# Antibody side chains on the helical face of leptin

The antibody Fv in this series covered a mostly helical surface of harbor seal (Phoca vitulina) leptin, where charged and polar side chains lie among small hydrophobic patches. All structures and binding changes described here are computational predictions, not experimental observations.

Leptin sequence: VPIQRVQDDTKTLIKTIITRINDISPPQGVCSRPRVAGLDFIPRVQSVRTLSGMDQILATYQQILTSLQSRSVVQIANDLANLRALLRLLASAKSCPVPRARGSDTIKGLGNVLRASVHSAEVVALSRLKAALQDMLRQLDRNPGC

Starting Fv: VH: QVQLQESGPGLVKPSETLSLTCTVSGFLVSIVLWHWVRQAPGKGLEWLGVISSNGNAFYNTPFTSRLTISVDTSKNQFSLKLSSVTAADTAVYYCARNTVFAGGHWGQGTLVTVSS VL: EIVLTQSPDFQSVTPKEKVTITCRASQSVKIFLHWYQQKPDQSPKLLIKHASTLASGIPSRFSGSGSGTDFTLTINSLEAEDAATYYCQQDRLLPETFGQGTKLEIK

Computed backbone of the complex, before any changes:
Amino acid sequence: VPIQRVQDDTKTLIKTIITRINDISPPQGVCSRPRVAGLDFIPRVQSVRTLSGMDQILATYQQILTSLQSRSVVQIANDLANLRALLRLLASAKSCPVPRARGSDTIKGLGNVLRASVHSAEVVALSRLKAALQDMLRQLDRNPGC
Amino acid sequence: QVQLQESGPGLVKPSETLSLTCTVSGFLVSIVLWHWVRQAPGKGLEWLGVISSNGNAFYNTPFTSRLTISVDTSKNQFSLKLSSVTAADTAVYYCARNTVFAGGHWGQGTLVTVSS
Amino acid sequence: EIVLTQSPDFQSVTPKEKVTITCRASQSVKIFLHWYQQKPDQSPKLLIKHASTLASGIPSRFSGSGSGTDFTLTINSLEAEDAATYYCQQDRLLPETFGQGTKLEIK
């Protein structure tokens, strides 16, 4: 597959995921705050300049959304898996080292926290994921490193 | 080039289990989502389900009690099992990589006939 | 479940004509509506993704439009090889669904 097609598909998928998030969770300002009580396991938005860093953040969100077991986020979690695949193809096209199989640590207490605060966790996760995706869309135009 | 190939018995007896395997070449099965779709003779396309690389599956409502989709990353394959089949399950079965984002790659399809 | 209803079910058309096929969703699918072409004894082939984006390798005579519930596939200046069955498909919500299909034949 041509590199330009992979780049275009990656950007298109990012925009698609943002559209799905907007469909489920209209914009709310509270989720952009640095801290929300009991939800520190959800990554705060920060600029990520490498393809591997983007993949790691998306892996964390994929795990969080899958654990919610909410019908409303199933397609978003599926799209995150596809986005990670496209980022790996971009990394391969740039001759980046192939990452080892995903070995990120299990998020401790995730099941218990999510059972107690499923709606709040979903709202915060989707808001922060949207912001992260918007940053990744900008960074992809700046030729991110490995 | 990504290629998908369905394989399995073309004839299955009623009440038995239909079992198909999709072999993927030119791409790792562990990377994206994989779908099964079927088409009864002369009829339209019917989505059966999807599986992610971590083994999580979602099945179309009529099939939730009979359908299992699984992934074997060591063989670069994913599979379909449909239990308690009837003549209504006679169809061409397609495996597909994510139908939109990865260029819409489909297998050639395999006809499975359910008959005594 | 989101039902997709295509119109027409069948159309016999002359080469070089403009052909329009519609797909109506029972509830909004936003832009998550895609079009496939299927020729006899072949697997489906993606034509249009996200309502209006042409898939790789697809001739420019194919175009798509719409959002929400009403979508259109247009073939400008029909060619003989365009004789096929056309399906719309949505992936906004699971389960994914297909329209019933529109069969085009060449006169």

Antibody residues are marked HC (heavy chain) or LC (light chain), and unmarked residues belong to leptin. Numbering is sequential along each chain. Each candidate was built on, and compared with, the current lead, initially the starting Fv.

## Candidate 1: HC Asn98→Leu + LC Leu93→Ile

This pair was predicted to impair binding. HC Asn98, in CDR-H3, had rested against Asn82, while LC Leu93 had no steady contact. Leucine may have been a poor partner for that polar amide, but the new complex could not be modelled reliably.

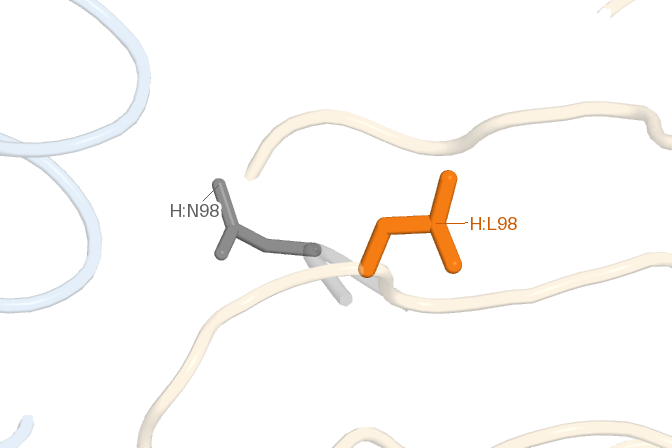
HC Asn98→Leu is shown with the old side chain gray and the new one orange; leptin residues, blue in other close-ups, are too distant to appear. These views use one predicted model apiece and draw its polar contacts as dashes; the text follows the consensus of the predictions, so the two can differ.

## Candidate 2: HC Val32→Met + LC Phe32→Thr

The predicted effect was negative. LC Phe32, in CDR-L1, had lain across Thr16, Thr19 and Arg20, whereas HC Val32 only grazed Asn82 and Ala85. No dependable pose emerged, though threonine was probably too small to replace the ring.

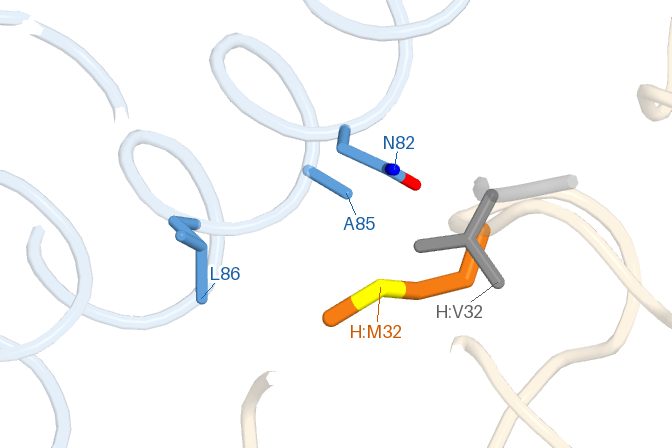
HC Val32→Met is shown with leptin Asn82, Ala85 and Leu86.

## Candidate 3: LC Phe32→Asp + LC Ser56→Lys

This candidate was predicted to bind far more weakly. LC Ser56 had merely brushed Arg5, so trading the LC Phe32 ring for a short, charged side chain was the likelier cause. The new contacts were uncertain.

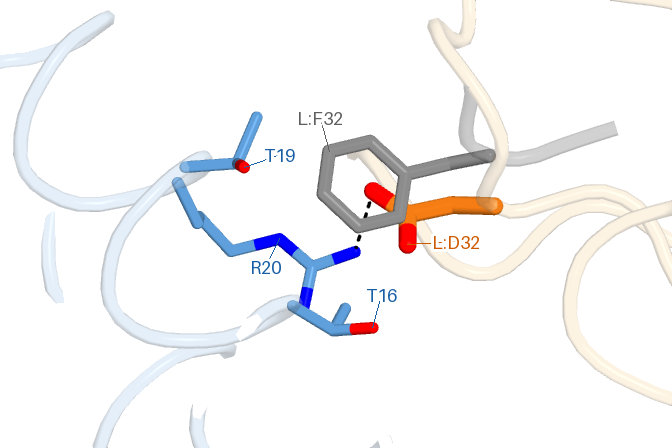
LC Phe32→Asp is shown with leptin Thr16, Thr19 and Arg20.

## Candidate 4: HC Asn56→Tyr + LC Phe32→Glu

These swaps were predicted to impair binding severely. HC Asn56 had scarcely reached Thr66. Although no reliable structure resulted, the outcome suggested that an acid near Arg20 could not make up for the lost packing of LC Phe32.

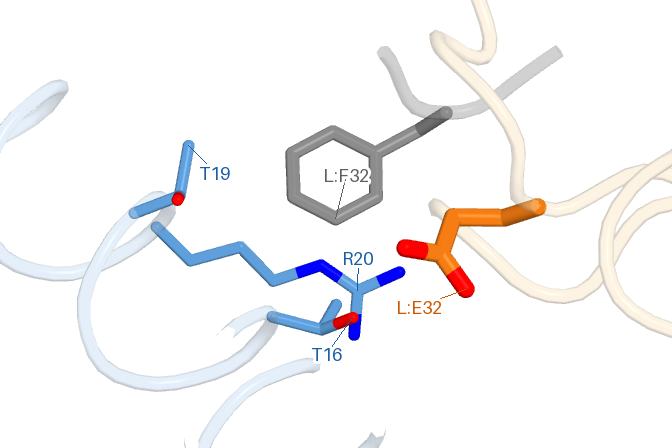
LC Phe32→Glu appears beside leptin Thr16, Thr19 and Arg20.

## Candidate 5: HC Ile31→Met + LC Asp91→Trp

Weaker binding was predicted. HC Ile31 had leaned on Ala85. LC Asp91, in CDR-L3, had formed a salt bridge with Arg20 and backbone hydrogen bonds to Arg20 and Gln75. Tryptophan may have crowded that site, but the pose was too uncertain to tell.

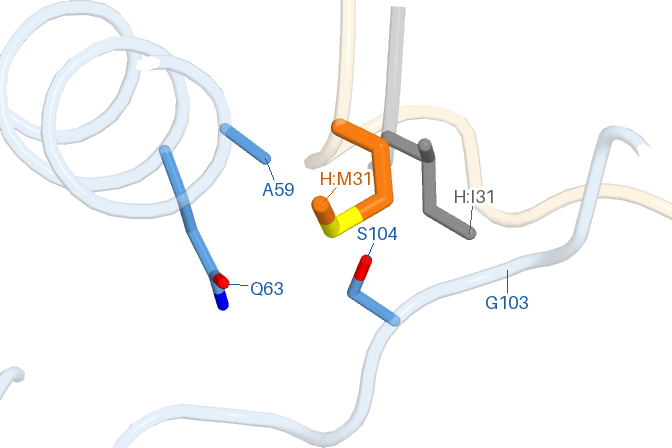
HC Ile31→Met is shown with leptin Ala59, Gln63, Gly103 and Ser104.

## Candidate 6: HC Ile31→Asp + HC Leu33→Phe

These CDR-H1 swaps were predicted to improve binding greatly, and the candidate became the current lead. HC Leu33 had contacted Asn78, while phenylalanine covered Ala77 as well. HC Asp31 gave up isoleucine's packing against Ala85 and only skimmed Gln62 and Ala81. The broader ring plausibly helped, though neither swap was tested alone.

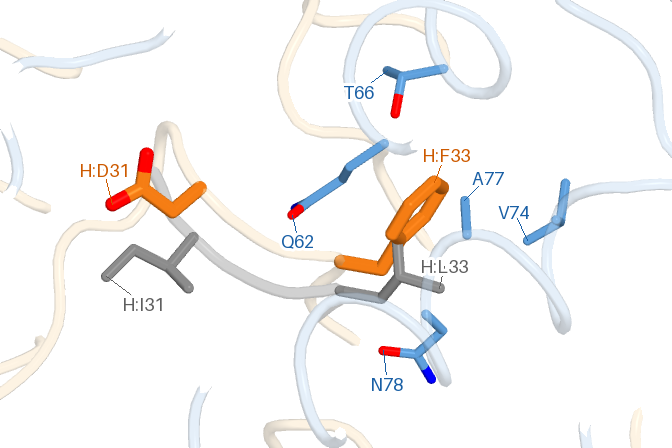
HC Leu33→Phe + HC Ile31→Asp are shown with leptin Gln62, Thr66, Val74, Ala77 and Asn78.

## Candidate 7: HC Asn54→Gln + LC Lys30→His + LC Arg92→Lys

The predicted effect was probably negative. LC Lys92 preserved arginine's salt bridge to Asp23, but LC His30 only touched that acid, as expected of a mostly neutral side chain. HC Gln54 left Thr66 as the pose shifted. Packing on Leu13, Thr16 and Val74 was lost, perhaps outweighing new contacts with Asn82 and Arg84.

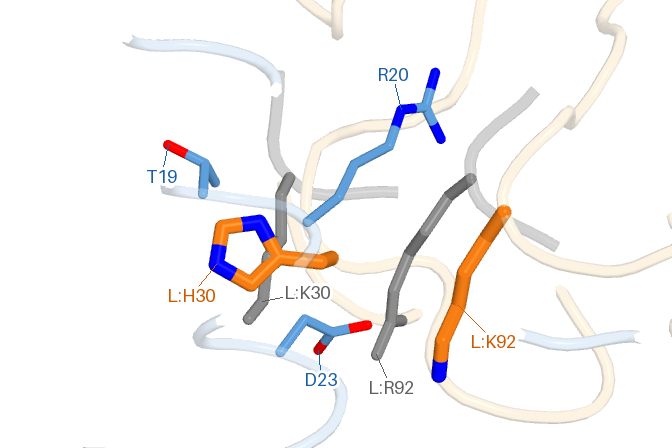
LC Arg92→Lys + LC Lys30→His appear with leptin Thr19, Arg20 and Asp23.

## Candidate 8: HC Phe33→Val + HC Asn56→Asp + LC Asp91→Ser

Predicted binding was about the same, so the current lead stayed. HC Val33 held Asn78 but lost Ala77, and HC Asp56 let go of Gln69. LC Ser91 kept the backbone hydrogen bonds without the Arg20 salt bridge. In the shifted pose, new CDR-H2 hydrogen bonds to Gln62 and Asn78 may have compensated.

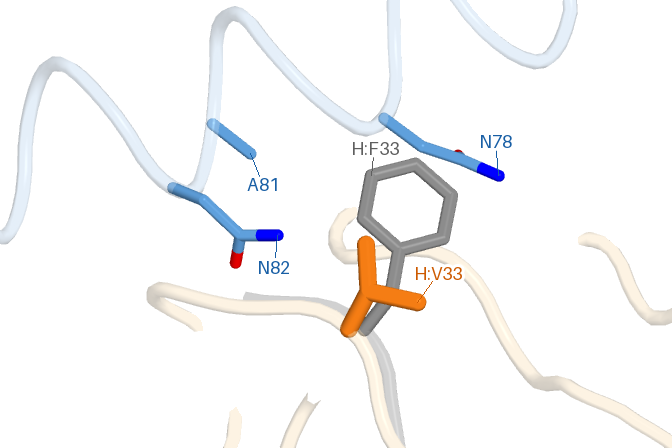
HC Phe33→Val is shown with leptin Asn78, Ala81 and Asn82.

## Candidate 9: HC Phe33→Ile + LC Phe32→Glu

The predicted effect was strongly negative. The swaps removed the rings covering Ala77 and Asn78 on one helix and the Thr19 region on another, and no trustworthy pose remained. Since valine had been tolerated at HC position 33, the LC glutamate was the stronger suspect.

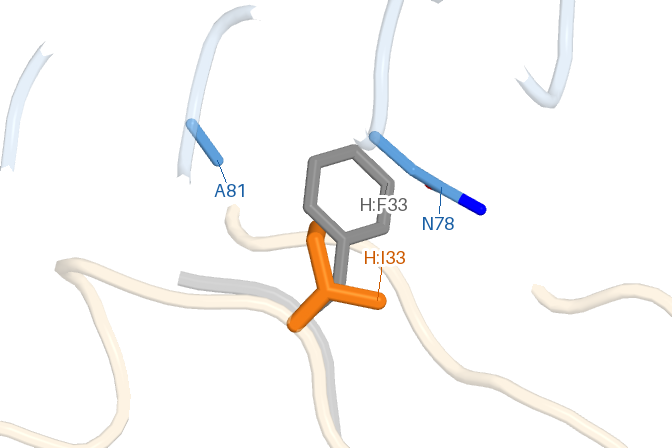
HC Phe33→Ile appears beside leptin Asn78 and Ala81.

## Candidate 10: HC Phe101→Met + LC Arg92→Tyr

Much weaker binding was predicted. HC Phe101 had spanned Leu13 and Asn82, and LC Arg92 had paired with Asp23. Methionine lacks the flat ring and tyrosine the charge, so either loss could have mattered. The new arrangement was unresolved.

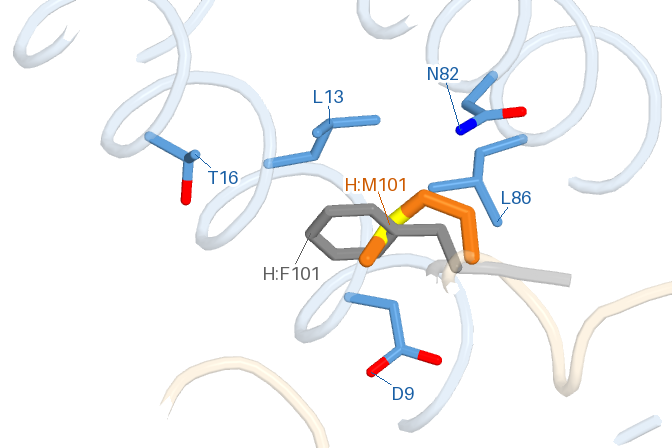
HC Phe101→Met is shown with leptin Asp9, Leu13, Thr16, Asn82 and Leu86.

## Candidate 11: HC Asn54→Thr + HC Phe58→Ser + LC Leu54→Gln

Together these were predicted to impair binding greatly. HC Phe58 had covered Gln69, Ser70, Arg71 and Val74, HC Asn54 had met Thr66, and LC Leu54 had hardly touched Arg5. Lost CDR-H2 packing may have contributed, but without a credible pose the cause stayed open.

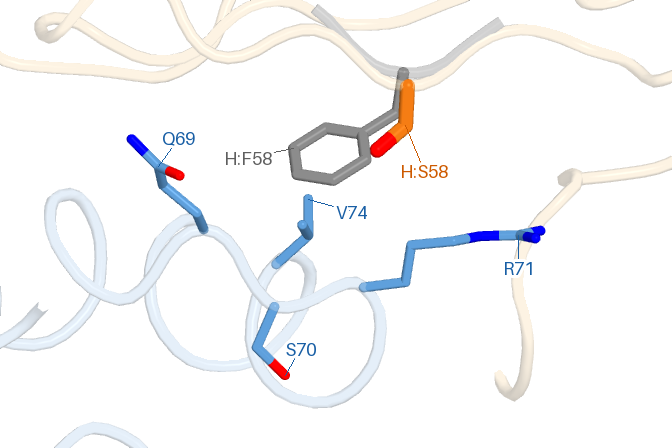
HC Phe58→Ser is shown with leptin Gln69, Ser70, Arg71 and Val74.

## Candidate 12: HC Ser53→Gln + LC Asp91→Leu

The predicted effect was neutral, and neither swap was kept. HC Gln53 hydrogen-bonded to Gln62, where serine had made no steady contact. LC Leu91 retained the backbone bonds to Arg20 and Gln75 but lost the salt bridge. Elsewhere, contacts with Thr66 grew while HC Phe101 left Leu13, so gains and losses apparently cancelled.

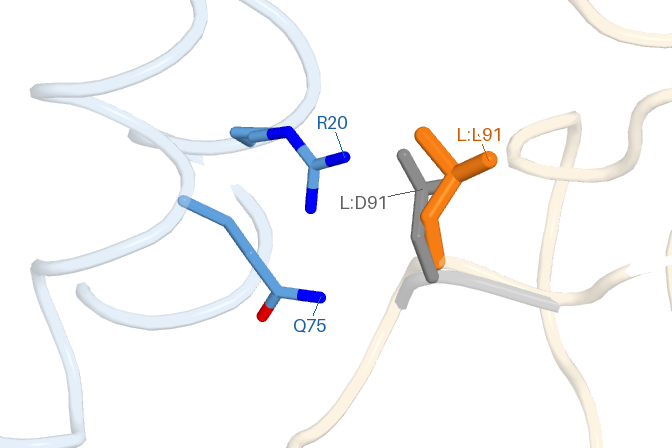
LC Asp91→Leu appears with leptin Arg20 and Gln75.

## Candidate 13: HC Phe58→Asn + HC Thr99→Asp + HC Ala102→Gln

This candidate was predicted to bind far more tightly and became the current lead. HC Gln102 hydrogen-bonded to Asp9 and lay against Leu86, where alanine had made no lasting contact. HC Asp99 just reached Asn82, and HC Asn58 surrendered most of the ring's packing.

Elsewhere, HC His35 gained a hydrogen bond to Asn78, and HC Asn98 gained backbone bonds to Asn78 and Asn82. A better-seated CDR-H3 may have outweighed the lost ring, although no single swap could be credited.

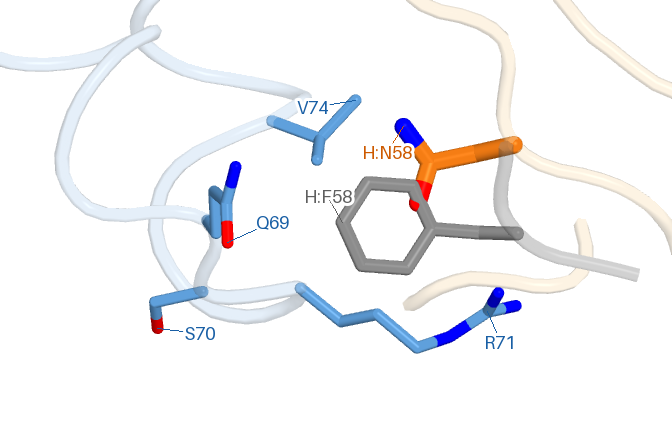
HC Phe58→Asn is shown with leptin Gln69, Ser70, Arg71 and Val74.

## Candidate 14: HC Asp31→Trp + HC Val50→Leu

The pair was predicted to impair binding. In the current lead, HC Asp31 formed salt bridges with Arg88 and Arg100, whereas tryptophan merely rested on Arg88. HC Leu50 made firmer contact with Val74, but hydrogen bonds to Asn78 and Arg71 disappeared elsewhere. Added hydrophobic bulk seemingly could not repay the lost polar interactions.

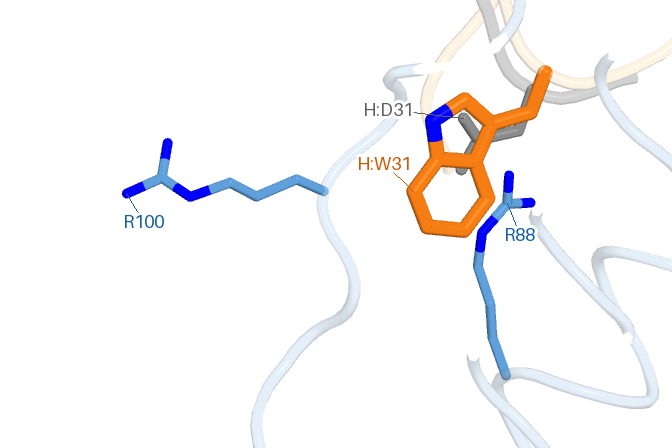
HC Asp31→Trp appears beside leptin Arg88 and Arg100.

## Candidate 15: HC Ser53→Asn + HC Asn54→Gln

The predicted effect was slightly positive, making this the current lead. HC Asn53 kept the Gln62 hydrogen bond that serine had by then acquired. HC Gln54 replaced a hydrogen bond to Thr66 with packing, and HC Asn56 joined it there, suggesting a marginally snugger CDR-H2.

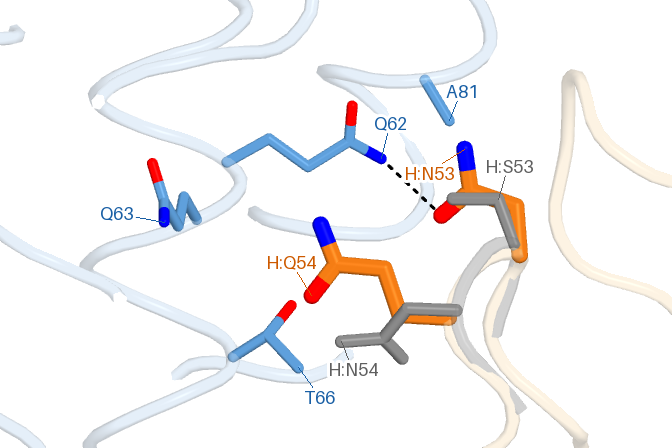
HC Asn54→Gln + HC Ser53→Asn are shown with leptin Gln62, Gln63, Thr66 and Ala81.

## Candidate 16: HC Asn58→Tyr + LC Leu94→Val

Predicted binding was essentially unchanged, and the current lead stood. HC Tyr58 settled against Val74, which asparagine had only grazed, while LC Val94 kept leucine's contacts with Arg71, Val74 and Gln75. This patch appeared to accept several side-chain sizes.

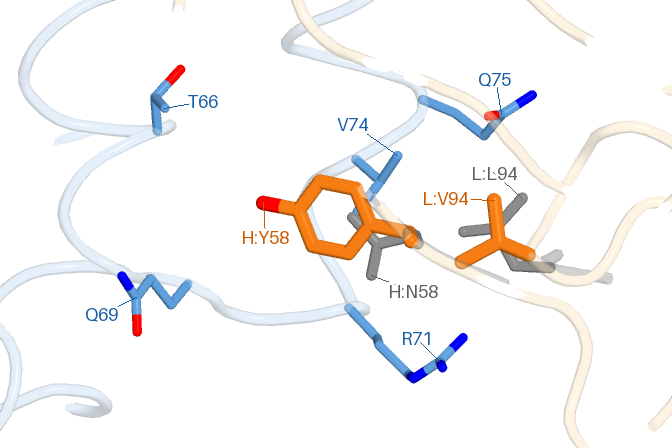
LC Leu94→Val + HC Asn58→Tyr appear with leptin Thr66, Gln69, Arg71, Val74 and Gln75.

## Candidate 17: HC Val32→Phe + HC Asn58→His

These swaps had no clear predicted effect and were not retained. HC Phe32 added Ala85 to valine's contact with Ala81, and HC His58 met Val74. However, HC Phe27 lost Ala85 and HC Phe33 lost Ala81, so the new ring may simply have displaced its neighbors.

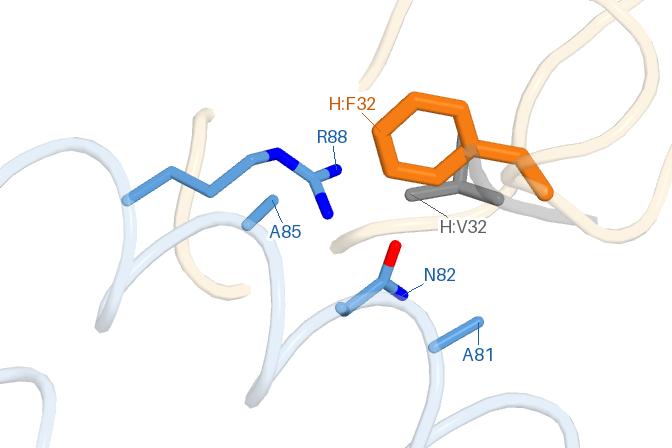
HC Val32→Phe is shown with leptin Ala81, Asn82, Ala85 and Arg88.

## What this leptin surface asks of a binder

Candidate 15 was the best overall and was predicted to bind far more tightly than the start, with a confidently modelled interface. Its HC carried Ile31→Asp + Leu33→Phe + Ser53→Asn + Asn54→Gln + Phe58→Asn + Thr99→Asp + Ala102→Gln, and its LC was unchanged.

Final Fv: VH: QVQLQESGPGLVKPSETLSLTCTVSGFLVSDVFWHWVRQAPGKGLEWLGVISNQGNANYNTPFTSRLTISVDTSKNQFSLKLSSVTAADTAVYYCARNDVFQGGHWGQGTLVTVSS VL: EIVLTQSPDFQSVTPKEKVTITCRASQSVKIFLHWYQQKPDQSPKLLIKHASTLASGIPSRFSGSGSGTDFTLTINSLEAEDAATYYCQQDRLLPETFGQGTKLEIK

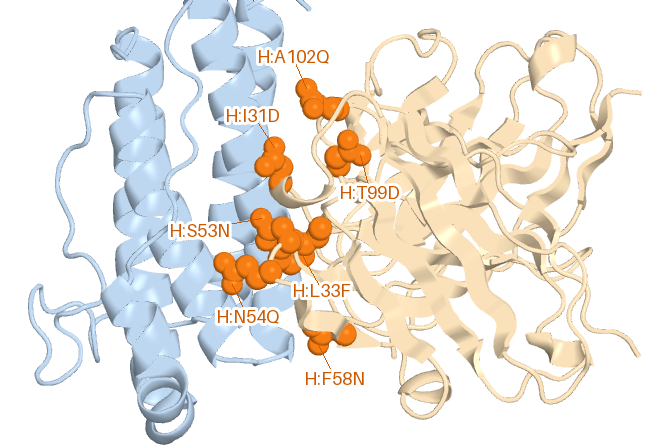
The final complex shows leptin in pale blue and the Fv in pale orange, with side chains that differ from the start as orange spheres.

Because swaps always came in groups, the preferences at individual positions are inferences. The predictions favored aromatic rings against the helices: LC Phe32 on Thr19 and Arg20, HC Phe33 on Ala77, Asn78 and Ala81, and HC Phe101 on Leu13, Asn82 and Leu86. They also favored complementary charges, with HC Asp31 facing Arg88 and Arg100, and LC Lys30 and LC Arg92 facing Asp23.

Polar residues completed the modelled interface. HC His35, HC Arg97 and HC Asn98 hydrogen-bonded to the Asn78 and Asn82 patch, amides at HC positions 53 and 54 met Gln62 and Thr66, and HC Gln102 reached Leu86. HC position 58 accepted asparagine, tyrosine or histidine in the final background, and LC position 91 tolerated serine or leucine when its backbone bonds survived.

The predictions disfavored candidates with a small or acidic residue at LC position 32, tryptophan at HC position 31 or LC position 91, a replacement for HC Asn98 or HC Phe101, or less positive charge beside Asp23.